How can a small protein grip a surface where charged side chains crowd around nonpolar ones? It has to cover the nonpolar groups without stranding the charges away from water and from partners. That is the problem posed by this site on a DUF4258 domain-containing protein from Gammaproteobacteria.

Target sequence: MSKSEPLTIAEFPLTAKSAKRILRDLAENHTGRVKFSKHARERLEERDITIQQVLCVLKSTSNRFHEGPYQTERGDWKMNVEGIASGESIRVPLTLKRHEDDPQIFIITVINI

Starting minibinder, 90 residues: SNLRALRKIGLKILEEALAALKAKGVKEKDIEILRRDMKKWLDENPSATFNNAHYQMFQLLFRYDLDTEENFAAAQKVFKKYKAEYRRIQ

In silico complex, binder last:
Amino acid sequence: MSKSEPLTIAEFPLTAKSAKRILRDLAENHTGRVKFSKHARERLEERDITIQQVLCVLKSTSNRFHEGPYQTERGDWKMNVEGIASGESIRVPLTLKRHEDDPQIFIITVINI
Amino acid sequence: SNLRALRKIGLKILEEALAALKAKGVKEKDIEILRRDMKKWLDENPSATFNNAHYQMFQLLFRYDLDTEENFAAAQKVFKKYKAEYRRIQ
Repeated sequence: MSKSEPLTIAEFPLTAKSAKRILRDLAENHTGRVKFSKHARERLEERDITIQQVLCVLKSTSNRFHEGPYQTERGDWKMNVEGIASGESIRVPLTLKRHEDDPQIFIITVINI
Repeated sequence: SNLRALRKIGLKILEEALAALKAKGVKEKDIEILRRDMKKWLDENPSATFNNAHYQMFQLLFRYDLDTEENFAAAQKVFKKYKAEYRRIQ
């Protein structure tokens, strides 16, 4: 399978539509760029939610943005992506980091809603 | 109703969590923003469950760029300390 270069943040401000495209691309084609904090991994284990299920939420065409995307002081983009995992509604607060040449998704926690 | 009691314990948890965050180096300006927004949220959500309140604190830490492993752990420790008491009231 051939993987192209990851989609980057090419517009300002980053819109929800563009953010969804970038998240889908990273989660689908560049999964090594989706990072989970220790806290996030512990939360997933507590809830019996797999990393693959979180990736599915990020890829879903039916996911929703609760808040964001909005830009931090350092220029990263924060957003809250909502979807269904294991039959439960979850919210994934995430940061899209270093959009220049090396975009990464950082997930600090997972919230049940 | 138990809503007044829920608000009272929610505010108690909030102040202890803010003290723990301040001890971890969170600046006073950010502490005041967290206090303002969490108090507002508690007013708007008087029947919030323990999990609702706990997750709202995480959401605020995330919103204000205070979402470090250390800060999440500090706030979580305080919230978990009061979990049983909160749930007895709700």

All structures and outcomes here are a model's predictions, plausible but never checked by experiment. Each mutant is made from and compared with the reference, the best design so far.

## E69->K

What does E69->K do in binder helix 4? It ranks far lower, and the start remains the reference. E69 lies against target K38 and hydrogen-bonds to the backbone of K38 and H39. Lysine cannot accept such bonds, which may be why the mutant has no reliable predicted placement.

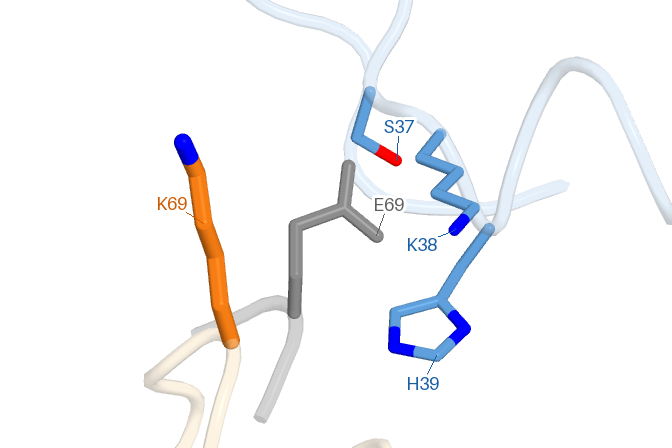
E69->K beside target S37, K38 and H39, with the old side chain gray, the new one orange and target residues blue. Each close-up shows one of several predicted models, with close polar atoms joined by dashes; the text counts only contacts that most of the models share.

## Y55->D

How does Y55->D fare in binder helix 3? It ranks higher and becomes the reference. The tyrosine hydrogen-bonds to target R43 and N112. Aspartate forms salt bridges with R43 and R47, bonds to the N112 backbone and keeps contact with I111, while binder Q59 gains target R91 and I111. A negative charge seems to suit the arginine pair.

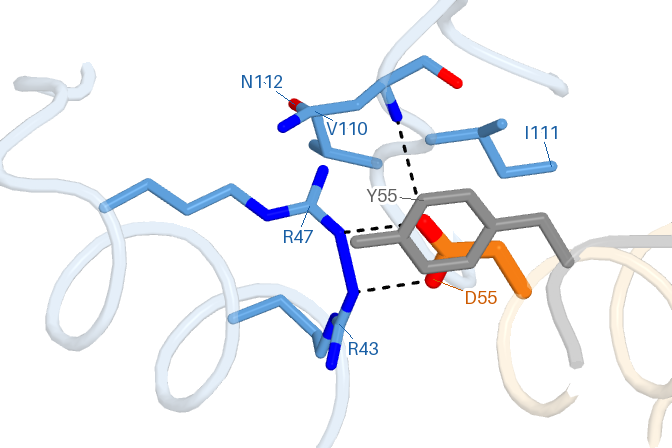
Y55->D near target R43, R47, I111 and N112.

## D67->Y

What follows from D67->Y in the binder loop between helices 3 and 4? This mutant ranks far lower. Tyrosine rests against target T95 and I108 but gives up the salt bridge to K78, and binder Q59 loses its bond to target N80. The new packing apparently cannot replace those polar links.

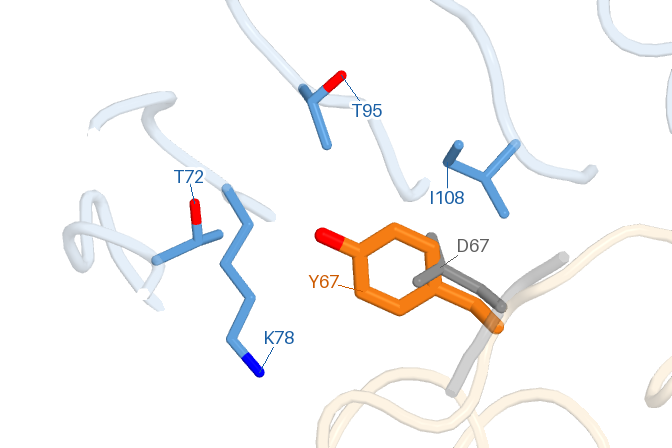
D67->Y with target T72, K78, T95 and I108.

## F62->L

Where does F62->L, in helix 3, leave the binder? It ranks far lower. F62 nestles among target K78, P93, L94 and I108, whereas the leucine mutant cannot be placed with confidence. Leucine is also nonpolar, so the ring's size and flat shape probably matter.

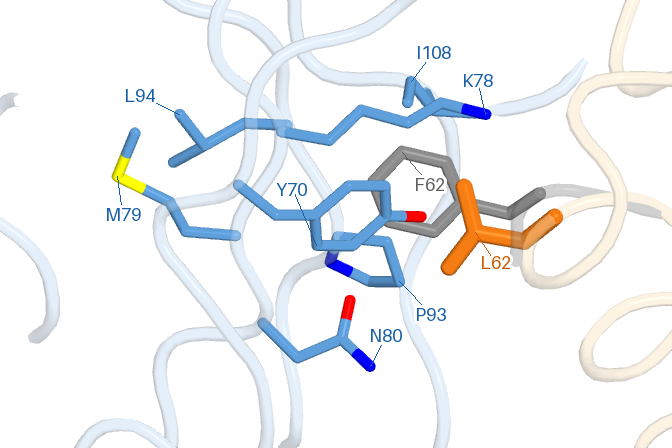
F62->L among target K78, P93, L94 and I108.

## R63->L

What is the effect of R63->L in binder helix 3? The design ranks far lower. The salt bridge to target E67 disappears, and leucine only grazes E67 and Y70. Binder Q59 also loses its bond to target R91, so the cost may extend beyond one charge pair.

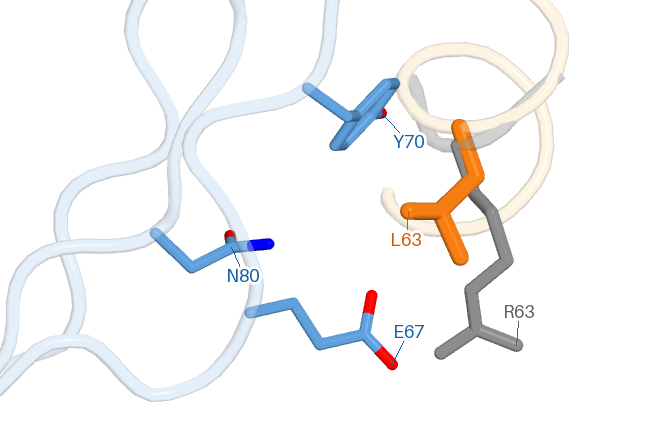
R63->L near target E67, Y70 and N80.

## R63->F

And R63->F at the same binder position? It too ranks far lower. The ring hardly reaches target E67 and Y70, and the same salt bridge and hydrogen bond are lost. Nonpolar bulk appears to be no substitute for arginine's charge.

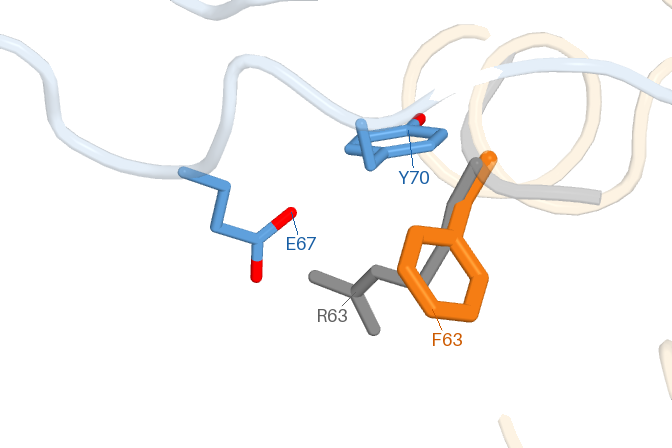
R63->F beside target E67 and Y70.

## D65->Q

How does the binder loop take D65->Q? The mutant ranks lower. Glutamine touches and hydrogen-bonds to target K78, but aspartate makes a salt bridge there. The lysine seems to prefer a charged partner.

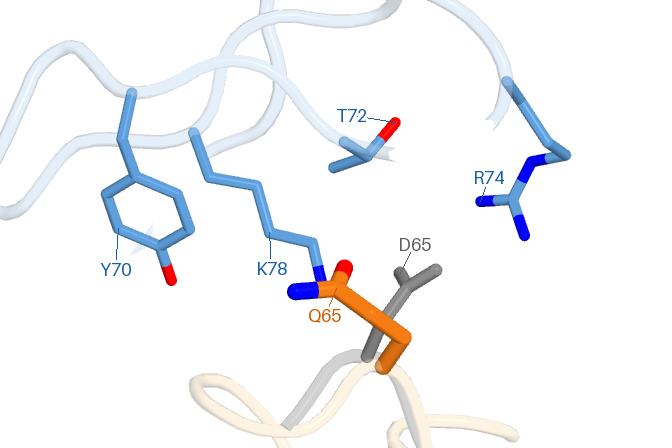
D65->Q with target Y70, T72, R74 and K78.

## E69->W

What comes of E69->W in binder helix 4? It ranks far lower, and no dependable complex is predicted. Tryptophan, like lysine, lacks the carboxylate that bonds to the backbone of target K38, suggesting that this contact helps anchor the helix.

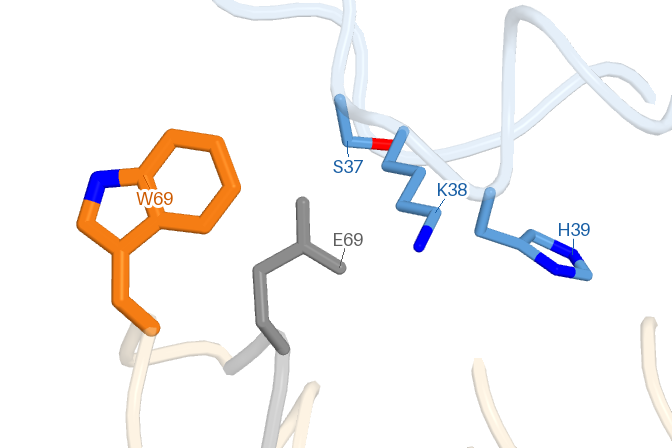
E69->W near target S37, K38 and H39.

## H54->Q and Q76->D

What happens with H54->Q in binder helix 3 plus Q76->D in helix 4? The pair ranks far higher, and both mutations enter the reference. The old side chains scarcely meet the target. Now Q54 lies against target R43 and hydrogen-bonds to R47, while D76 forms a salt bridge with R43. D76 sits near the like charge of target E46, but binder K80 gains a salt bridge to that glutamate. Fuller pairing along this target helix likely explains the gain, though neither mutation can be credited alone.

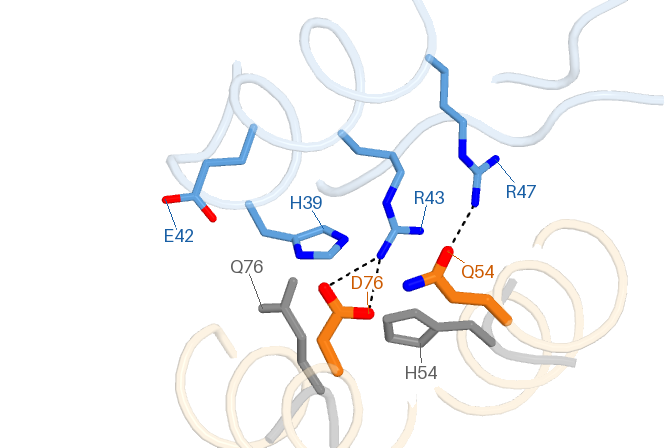
H54->Q and Q76->D with target H39, E42, R43 and R47.

## F62->E and D67->E

How does the binder fare with F62->E in helix 3 and D67->E in the loop? It ranks far lower, with no trustworthy docking. One mutation puts a charge where the ring meets target P93, L94 and I108, and the other lengthens an acid paired with target K78. Either could contribute.

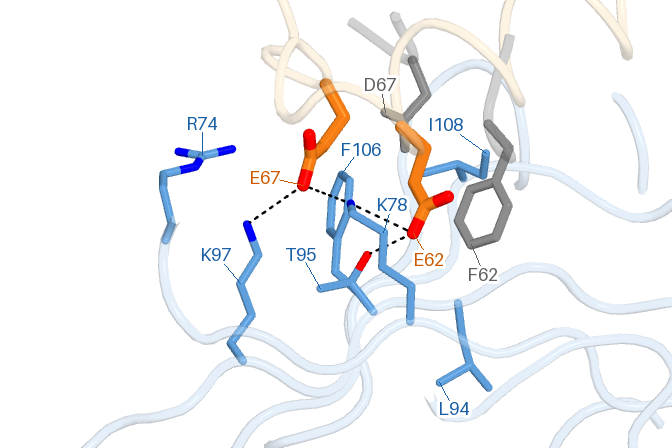
F62->E and D67->E near target K78, L94, T95 and I108.

## Q54->D and D65->Y

What about Q54->D in binder helix 3 together with D65->Y in the loop? This combination ranks far lower. D54 forms salt bridges with target R43 and R47, but Y65 trades its predecessor's bridge to target K78 for packing against Y70 and K78. Binder Q59 and E69 also lose hydrogen bonds. Given D65->Q, the missing loop charge is a plausible cause, though this mutant does not isolate it.

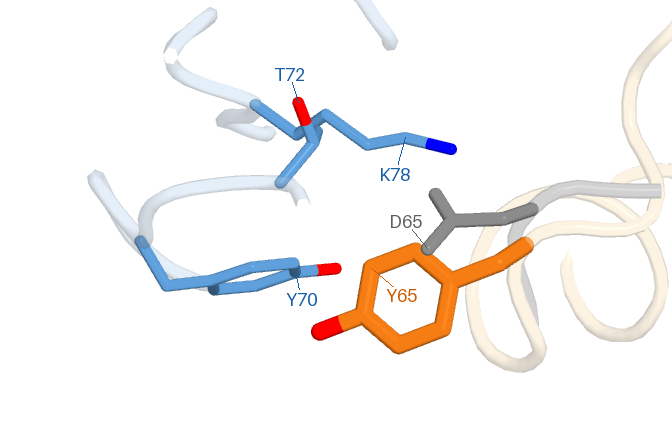
D65->Y beside target Y70, T72 and K78.

## F62->W

How does F62->W in binder helix 3 compare? It ranks about the same, so the reference keeps F62. Tryptophan retains target K78, P93 and L94, exchanges I108 for M79 and N80, and bonds to the L94 backbone. The patch seems to accept either aromatic ring.

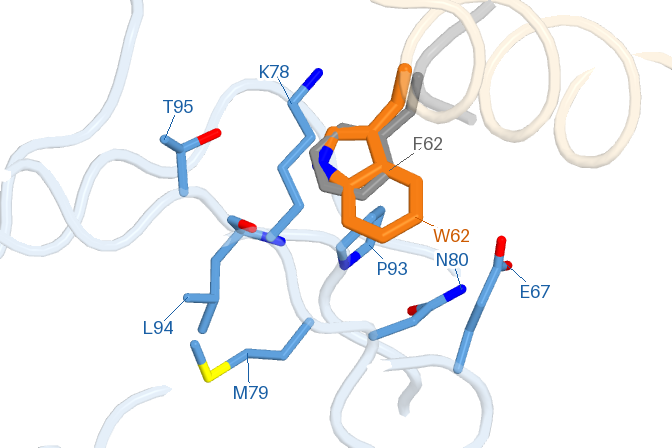
F62->W among target K78, M79, N80, P93 and L94.

## F58->D

What does F58->D do in binder helix 3? The mutant ranks higher and takes over as the reference. Phenylalanine simply leans on target H39. Aspartate keeps that contact, hydrogen-bonds to H39 and T109, and forms a salt bridge with R43. An acid appears to match these polar surroundings better than a ring.

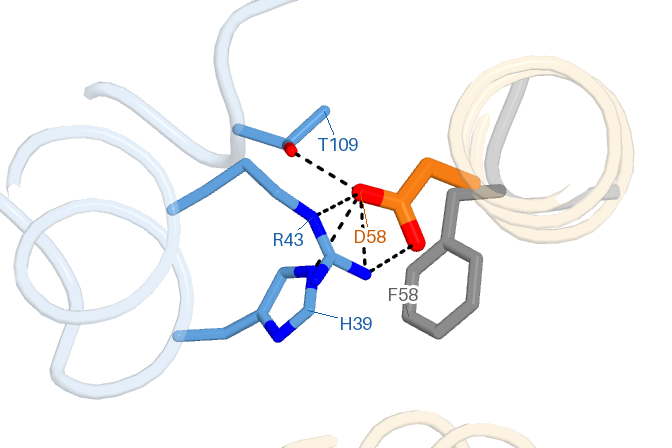
F58->D with target H39, R43 and T109.

## N51->D

Where does N51->D in binder helix 3 land? It ranks roughly level with the reference and is not kept. A hydrogen bond to target R47 becomes a salt bridge, perhaps adding little because binder D55 already pairs with that arginine.

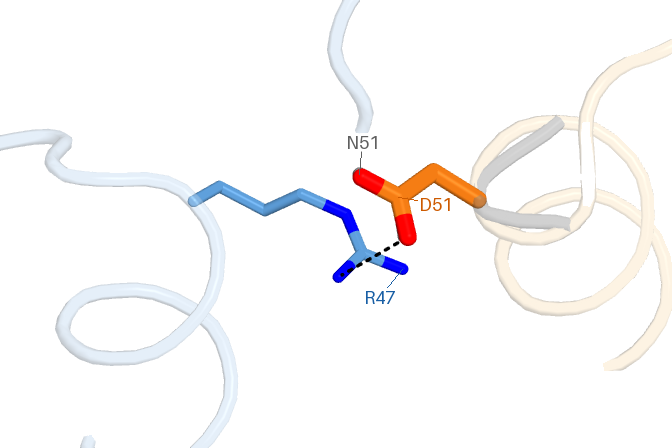
N51->D beside target R47.

## Q54->E

What results from Q54->E in the same binder helix? The ranking is essentially unchanged, and Q54 stays. Hydrogen bonds to target R43 and R47 become salt bridges, but the new charge lies near target E46. Attraction and repulsion may cancel.

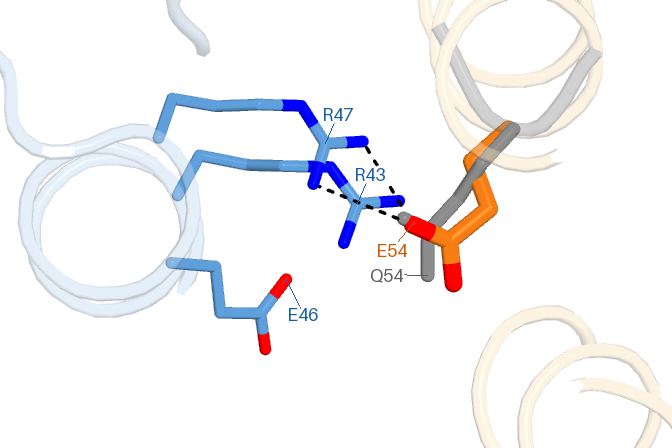
Q54->E near target R43, E46 and R47.

## D58->E and F62->D

How do D58->E and F62->D fare together in binder helix 3? They rank lower. E58 preserves the bonds to target H39, T109 and R43. D62 gains a salt bridge to target K78 but loses the ring's packing and approaches the like charge of target E67. Position 62 looks the likelier cause, although the two effects are not separated.

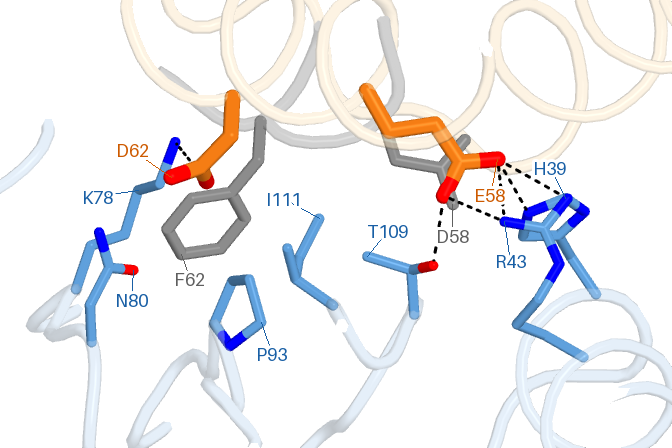
D58->E and F62->D with target H39, R43, K78, P93 and T109.

## F72->L

What is the effect of F72->L in binder helix 4? The design ranks about even, and F72 is retained. Leucine contacts target H39 and I108 as phenylalanine does, suggesting that a ring is optional here.

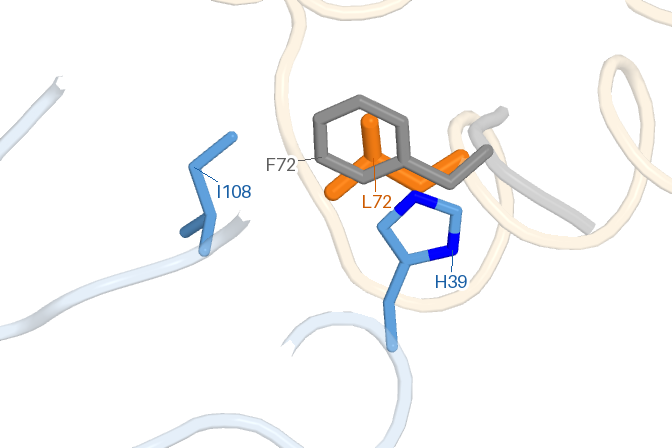
F72->L beside target H39 and I108.

## What the target favors

The best design carries H54->Q, Y55->D, F58->D and Q76->D, and it ranks far higher than the start, with a confidently predicted interface.

Its sequence: SNLRALRKIGLKILEEALAALKAKGVKEKDIEILRRDMKKWLDENPSATFNNAQDQMDQLLFRYDLDTEENFAAADKVFKKYKAEYRRIQ

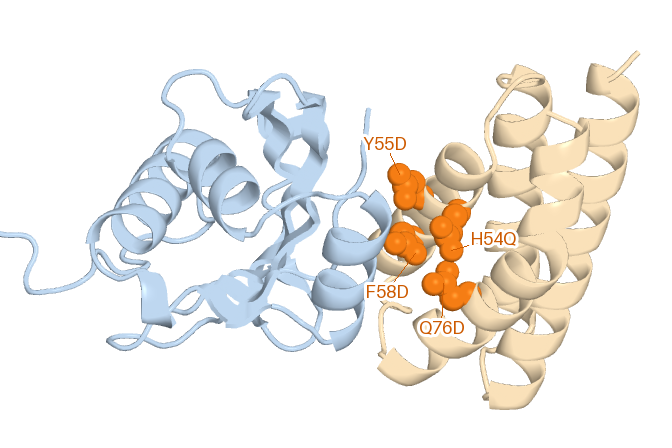
The whole final complex, with the target pale blue, the binder pale orange and side chains that differ from the start as orange spheres.

The predictions favor an aromatic anchor surrounded by matched charges. Binder position 62 does best with phenylalanine or tryptophan against target K78, P93 and L94, while position 72 accepts phenylalanine or leucine. Binder D65 and D67 pair with target K78, binder R63 with target E67, and binder E69 with the backbone of target K38 and H39. Facing target H39, R43 and R47, aspartates at binder positions 55 and 58 outrank the original rings, and Q54 with D76 is favored as a pair.

Further acids at binder positions 51 or 54 bring no predicted gain. The changes to avoid are replacing the ring at 62 with leucine or an acid, and giving up the matched charges at 63, 65, 67 or 69.